A helical minibinder against a PTS transporter subunit IIB

An arginine on a strand, with a second arginine next to it and a hydrophobic patch close by, marks this site on the PTS system transporter subunit IIB from Actinomycetes. The binder is an 88-residue minibinder that meets it with its second and third helices. All structures here are computed, and each verdict reflects a predicted interface, not a measured affinity.

Target sequence: MASKAEKIVAGLGGLDNIEEIEGCITRLRTEVNDPELVDEAALKAAGAHGVVKMGTAIQVVIGTDADPIAAEIEDMM

Starting binder: SNEEEEDEEEFNAEQRSNLREIKRILRVLMEEIRVLRRRGASKSYARDLKQFIDVVEDLARRLGVDTREVRRLVRELKRKVDEYLRNN

Backbone model:
Amino acid sequence: MASKAEKIVAGLGGLDNIEEIEGCITRLRTEVNDPELVDEAALKAAGAHGVVKMGTAIQVVIGTDADPIAAEIEDMM
Amino acid sequence: SNEEEEDEEEFNAEQRSNLREIKRILRVLMEEIRVLRRRGASKSYARDLKQFIDVVEDLARRLGVDTREVRRLVRELKRKVDEYLRNN
Repeated sequence: MASKAEKIVAGLGGLDNIEEIEGCITRLRTEVNDPELVDEAALKAAGAHGVVKMGTAIQVVIGTDADPIAAEIEDMM
Repeated sequence: SNEEEEDEEEFNAEQRSNLREIKRILRVLMEEIRVLRRRGASKSYARDLKQFIDVVEDLARRLGVDTREVRRLVRELKRKVDEYLRNN
């Protein structure tokens, strides 16, 4: 079964689409290569409370497990 | 049905969904402030949080869901972040 971190990577368009990611207490602050590959519905199904896109800057409001999730994703990179 | 179901019918499905998402975001940010106060965070983290609150407010306005409750939550969040920045 895919982990929460793996589901979030898929919703962000895959590892190759993620340029940067940082955990910020309750948010994943990301920079992506192509924002059109970001699937907000998939991110919400993975547990995101909301997704806010500002160009290539994507913030995923995931909750208080943001820092460990970001660490897991960084390990995949 | 009860009056709560009829109140939901005043917004279309997309508006109701957007409103729920905006409120979820704002409530999670209230929790972020509580964690920030407990653990401490740099002023740059707090300023970043304040900027994100502005982004969420702008999103709510663009989506037509900046209800009285949304505006109240935004004001409370901004007040709490400003208080943190003054005291730390």

That central arginine is the target's R27, and its neighbour is R29. Mutations always refer to the binder, and each trial is compared with the baseline, the best design up to that point.

Trial 1 is V55M, on helix 3, where the valine rests against the target's M54. The mutation is predicted to be deleterious. Methionine keeps that contact and also reaches the target's V52, so lost packing is not the explanation; a long, flexible side chain may simply fit less well than a compact one.

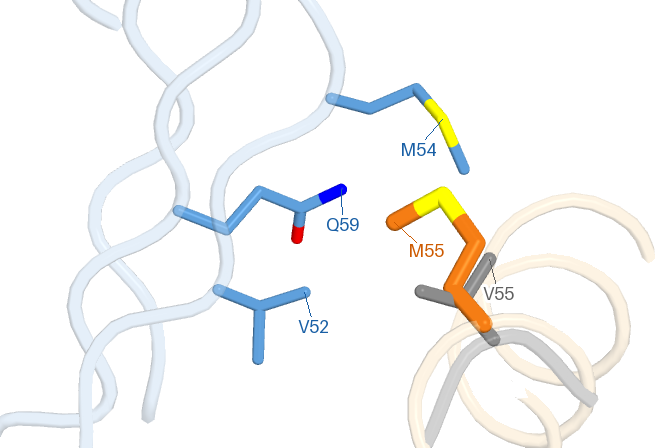
V55M beside the target's V52, M54 and Q59, with the old side chain gray, the new one orange and target residues blue. These views use one predicted model apiece and draw its polar contacts as dashes; the text counts only contacts that most of the models share.

Trial 2 is R39L + F52N. R39, on helix 2, only grazes the target's I25 and D67, while F52, on helix 3, lies across the target's R27, V52, Q59 and V61. The modelled interaction gets much weaker, and the binder has no reliable placement. A small polar amide could hardly replace the ring's broad contact, which makes F52N the likelier cause, though the two are not separated.

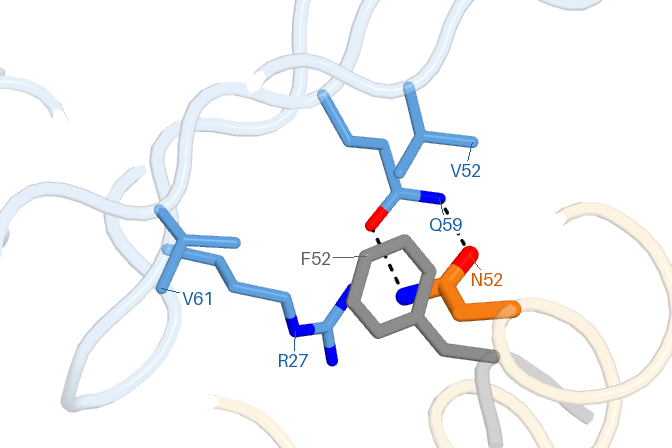
F52N with the target's R27, V52, Q59 and V61.

Trial 3, E32Y + D48E, changes two acids. E32, on helix 2, packs against the target's I25 and T26, hydrogen-bonds to T26 and forms a salt bridge with R27. D48, on helix 3, pairs with both target arginines. The combination is predicted to be very harmful, and the pose becomes uncertain. Tyrosine removes a charge and glutamate moves one outward, so either could upset the pairing.

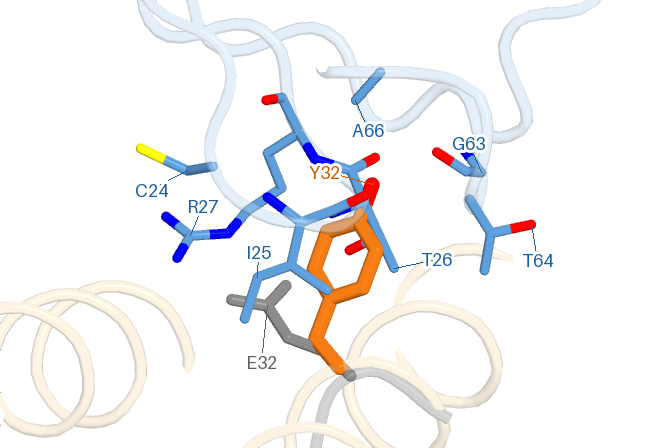
E32Y, with the variant laid onto the earlier design's pose, near the target's I25, T26 and R27.

Trial 4 is E21I + V28N, both on helix 2. E21 forms a salt bridge with the target's K44, lies against G50 and hydrogen-bonds to the backbone of V51. V28 sits among the target's T26, H49 and V61. This variant is expected to be a far weaker binder. I21 merely leans on K44, and N28 hardly reaches the valine's partners. Losing both a polar anchor and snug nonpolar packing probably accounts for the drop.

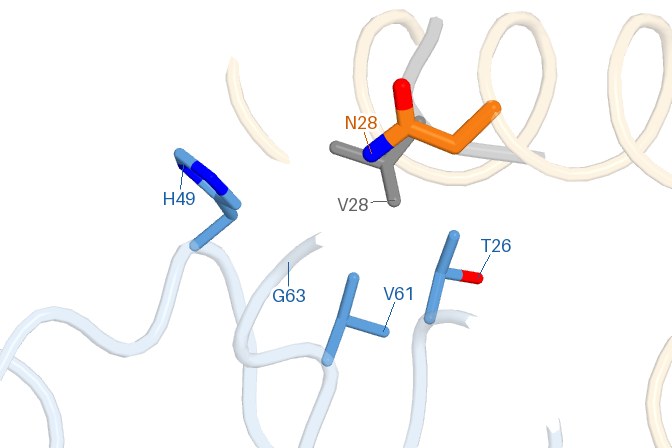
V28N among the target's T26, H49, V61 and G63.

In trial 5, E31H + L36V alters two helix 2 residues that just brush the target, at T64 and I25 respectively. The modelled interaction gets weaker. H31 now packs on T64 and V36 still skims I25, but the binder's E32 stops packing on T26. That disturbance may outweigh the new contact.

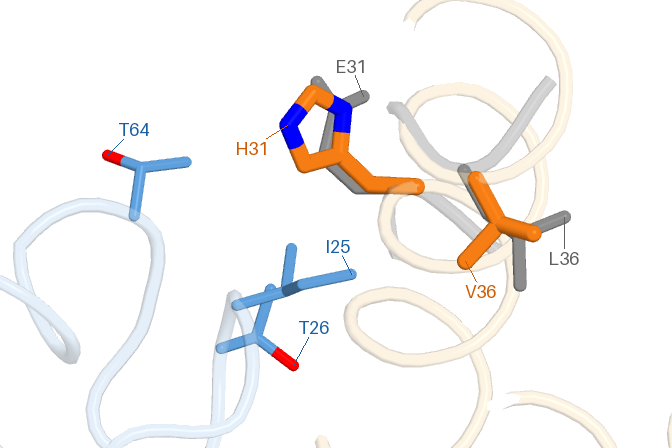
E31H and L36V near the target's I25, T26 and T64.

Trial 6 is E21D + E31L, replacing the glutamate that holds the target's K44, G50 and V51 and the one that grazes T64. The pair is predicted to be deleterious. D21 keeps the salt bridge but loses G50 and the V51 hydrogen bond, and it lies near the target's like-charged E40. L31 finds no lasting partner. Aspartate's shorter reach is a plausible cause, although it is not tested alone.

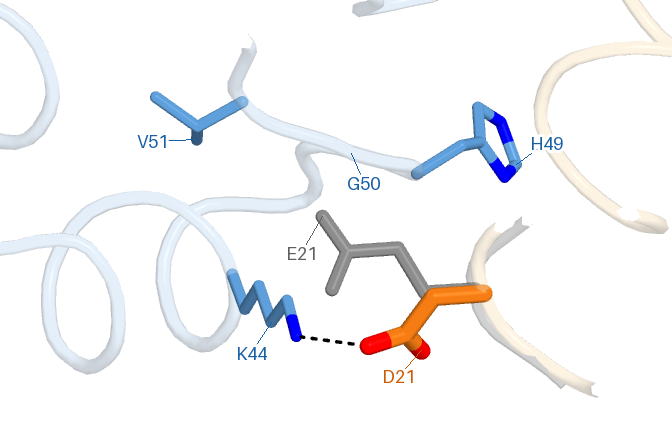
E21D with the target's K44, H49, G50 and V51.

Trial 7 makes the single mutation L29W on helix 2, where leucine lies against the target's R27. The prediction is a far weaker binder, with no dependable pose. An indole is probably too bulky for a spot where the binder's E32, D48 and F52 also converge on that arginine.

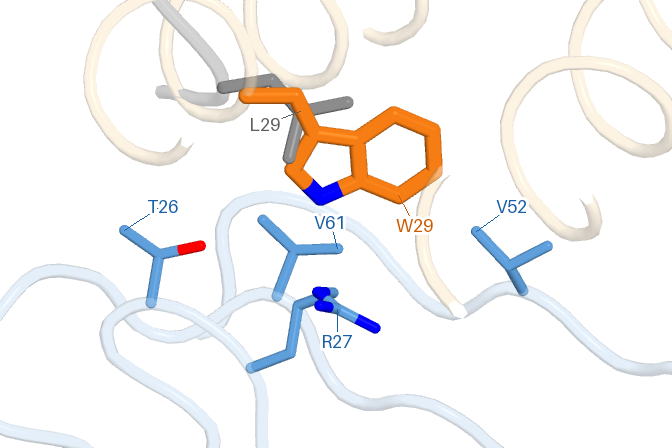
L29W near the target's T26, R27, V52 and V61.

Trial 8, L49V, shortens a helix 3 leucine that is only in glancing contact with the target's R27. It is predicted to be harmful. Valine touches R27 just as lightly, so the contacts do not explain the result. Its lower helix propensity, or poorer packing within the binder, may be responsible.

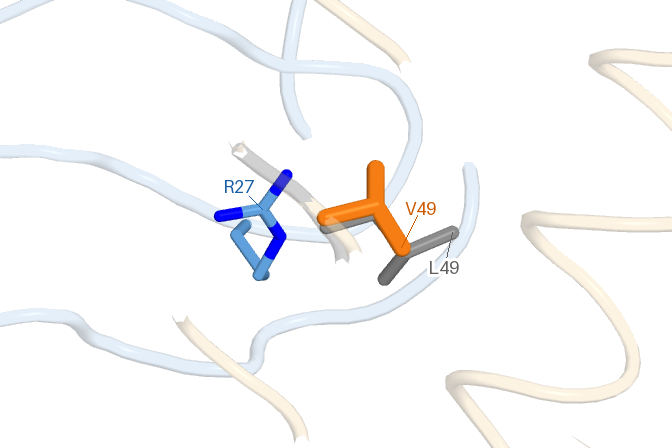
L49V beside the target's R27.

Trial 9 is R24S + L59K. R24, on helix 2, rests on the target's H49, and L59, on helix 3, scarcely reaches V52. The modelled interaction gets stronger, and this design becomes the baseline. S24 hydrogen-bonds to H49 while still packing on it, and K59 hydrogen-bonds to the backbone of the target's V51. Elsewhere, the binder's R39 takes over from V35 against the target's I25, and its Y45 gains a hydrogen bond to R27. Both new side chains appear to satisfy polar groups on the target, so the credit cannot be divided.

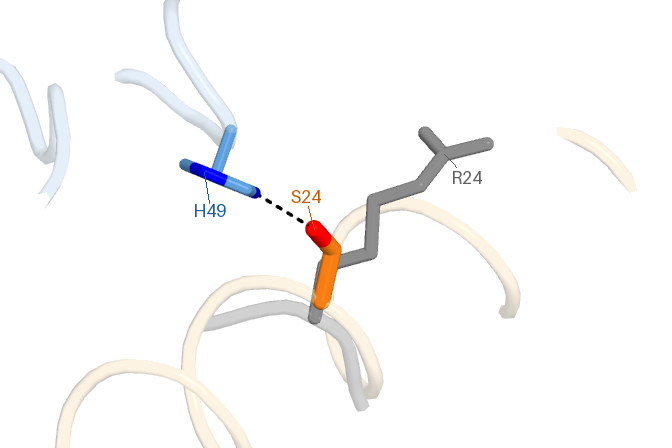
R24S beside the target's H49.

Trial 10 is E32P. In this baseline the glutamate packs on the target's I25 and T26 and hydrogen-bonds to T26. The mutation is predicted to be strongly deleterious. Proline retains the packing but not the hydrogen bond. The binder's R39 also loses I25 and its salt bridge with D67, and Y45 loses its bond to R27. Proline lacks the backbone NH a helix needs, so distortion of helix 2 likely spreads the damage.

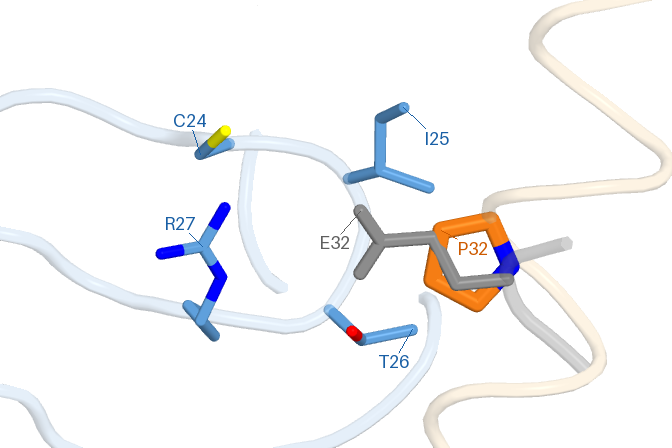
E32P with the target's C24, I25, T26 and R27.

Trial 11, E6A, falls on helix 1, at a glutamate with no persistent target contact. It is predicted to be neutral, and the baseline stands. Alanine makes no steady contact either, as fits a position away from the interface.

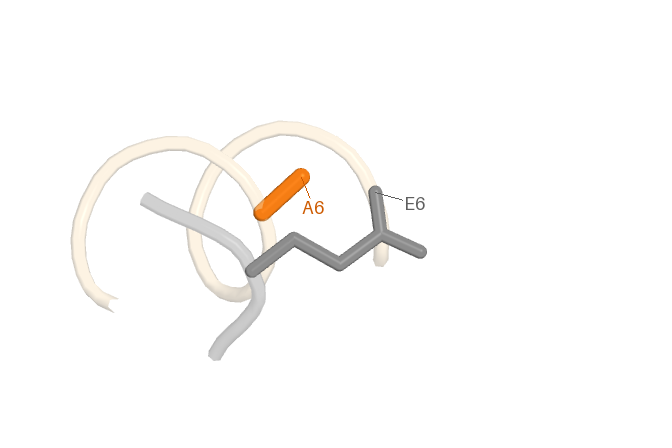
E6A, with no target residue close enough to be drawn.

Trial 12 is E21Q. The glutamate holds the target's K44, G50 and V51, while sitting close to the acidic E40. A weaker binder is expected. Glutamine keeps G50 and the V51 backbone bond but lets go of K44. The binder's V35 also replaces R39 on I25, and Y45 loses its bond to R27. With side-chain size nearly unchanged, this suggests that the salt bridge is worth more than relief from E40.

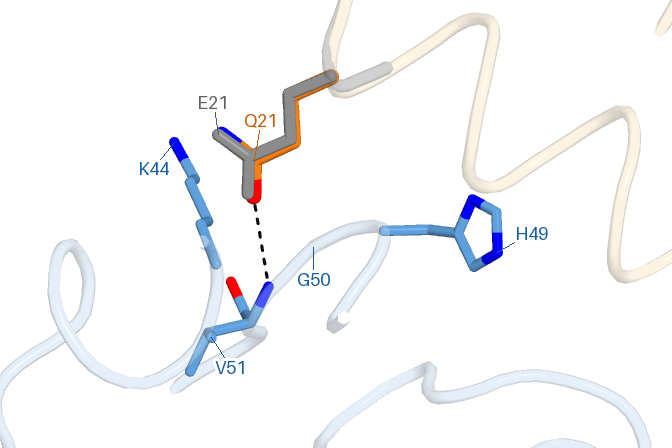
E21Q with the target's K44, H49, G50 and V51.

Trial 13 is E31I, at a glutamate that has no steady partner in this baseline. The mutation is predicted to be harmless, with no gain, and is not kept. Isoleucine only brushes the target's T64, apparently too lightly to matter.

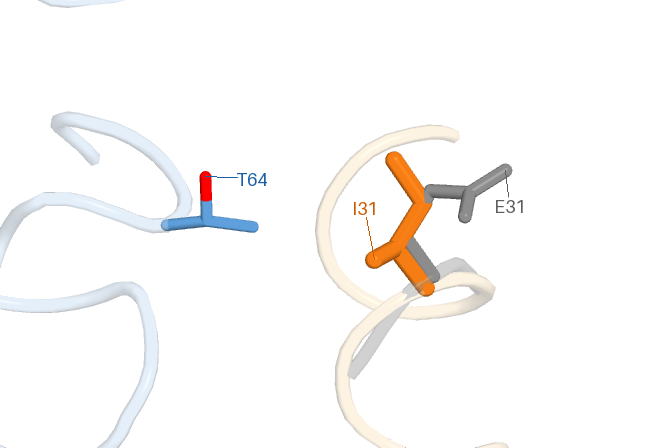
E31I near the target's T64.

Trial 14 is Y45K, on helix 3. The tyrosine packs on the target's C24 and I25 and hydrogen-bonds to R27 and the C24 backbone. The change is predicted to be beneficial and joins the baseline. Lysine itself barely reaches the target's G23, but the binder's L29 regains its packing on R27, and V35 returns to I25 in place of R39. Removing the ring may let helix 2 settle more favorably.

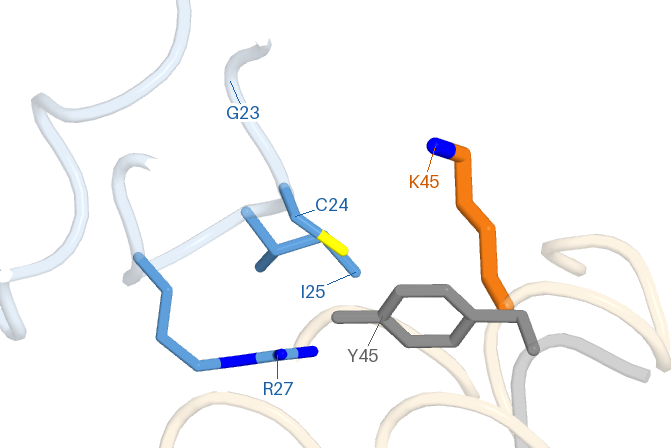
Y45K with the target's G23, C24, I25 and R27.

Trial 15, E21Y + E32Q, replaces the glutamates that form salt bridges with the target's K44 and R27. The modelled interaction becomes far weaker. Y21 still packs on K44 and G50 and bonds to V51, while Q32 packs on I25 and T26 and hydrogen-bonds to T26, R27 and the C24 backbone. Yet both salt bridges are gone, the binder's I25 leaves the target's V61, and K59 loses V51. Neutral hydrogen bonds seem a poor substitute for paired charges here.

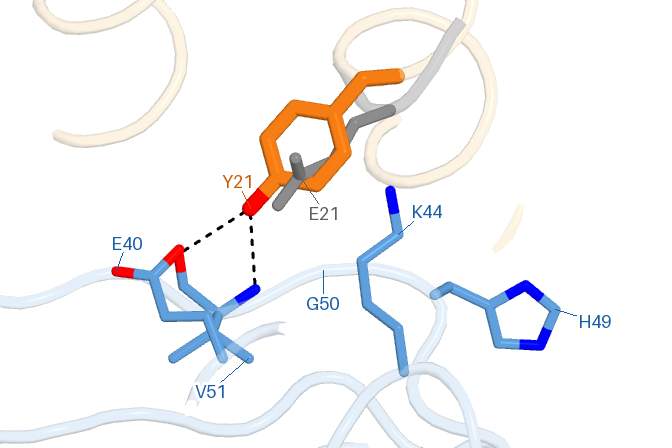
E21Y with the target's E40, K44, H49, G50 and V51.

Trial 16 is K45F, replacing the lysine that skims the target's G23. It is predicted to be harmful. Phenylalanine packs on the target's C24 and I25, as tyrosine did. Both rings touch more of the target than lysine and fare worse, which suggests that aromatic bulk here hinders the overall fit.

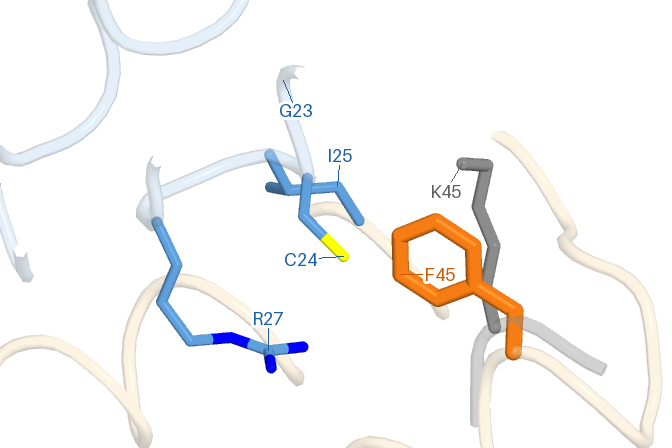
K45F with the target's G23, C24, I25 and R27.

The best design is that of trial 14, carrying R24S + Y45K + L59K. Its modelled interface is confident, and it is expected to be a far stronger binder than the start.

Final binder: SNEEEEDEEEFNAEQRSNLREIKSILRVLMEEIRVLRRRGASKSKARDLKQFIDVVEDKARRLGVDTREVRRLVRELKRKVDEYLRNN

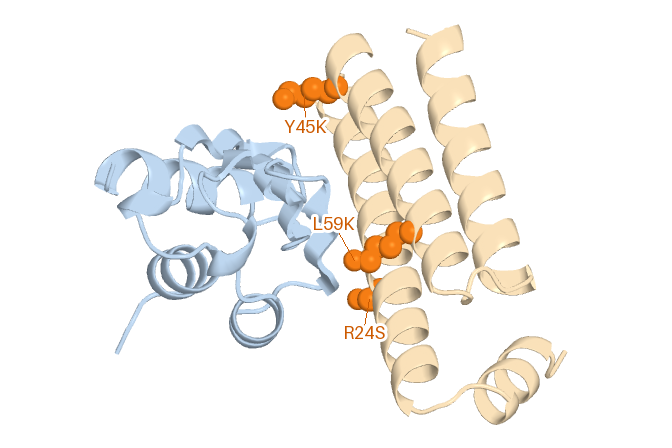
The final complex, with the target pale blue, the binder pale orange and side chains that differ from the start as orange spheres.

The predictions favor a binder that meets the target's positive charges with acids: E21 for K44, E32 for R27, and D48 for R27 and R29. Position 21 seems to need both glutamate's charge and its reach to the V51 backbone. Between these anchors, the binder's I25, V28, L29, F52 and V55 supply nonpolar packing, with V35 and L36 against the target's I25 and R39 paired with D67. Polar side chains at 24 and 59, tested only together, suit the target's H49 and V51 backbone, while positions 6 and 31 show some tolerance. The predictions disfavor neutralizing the anchoring acids, proline within helix 2, larger side chains at 29 or 55, valine at 49 and an aromatic ring at 45, and probably also small polar residues at 28 or 52.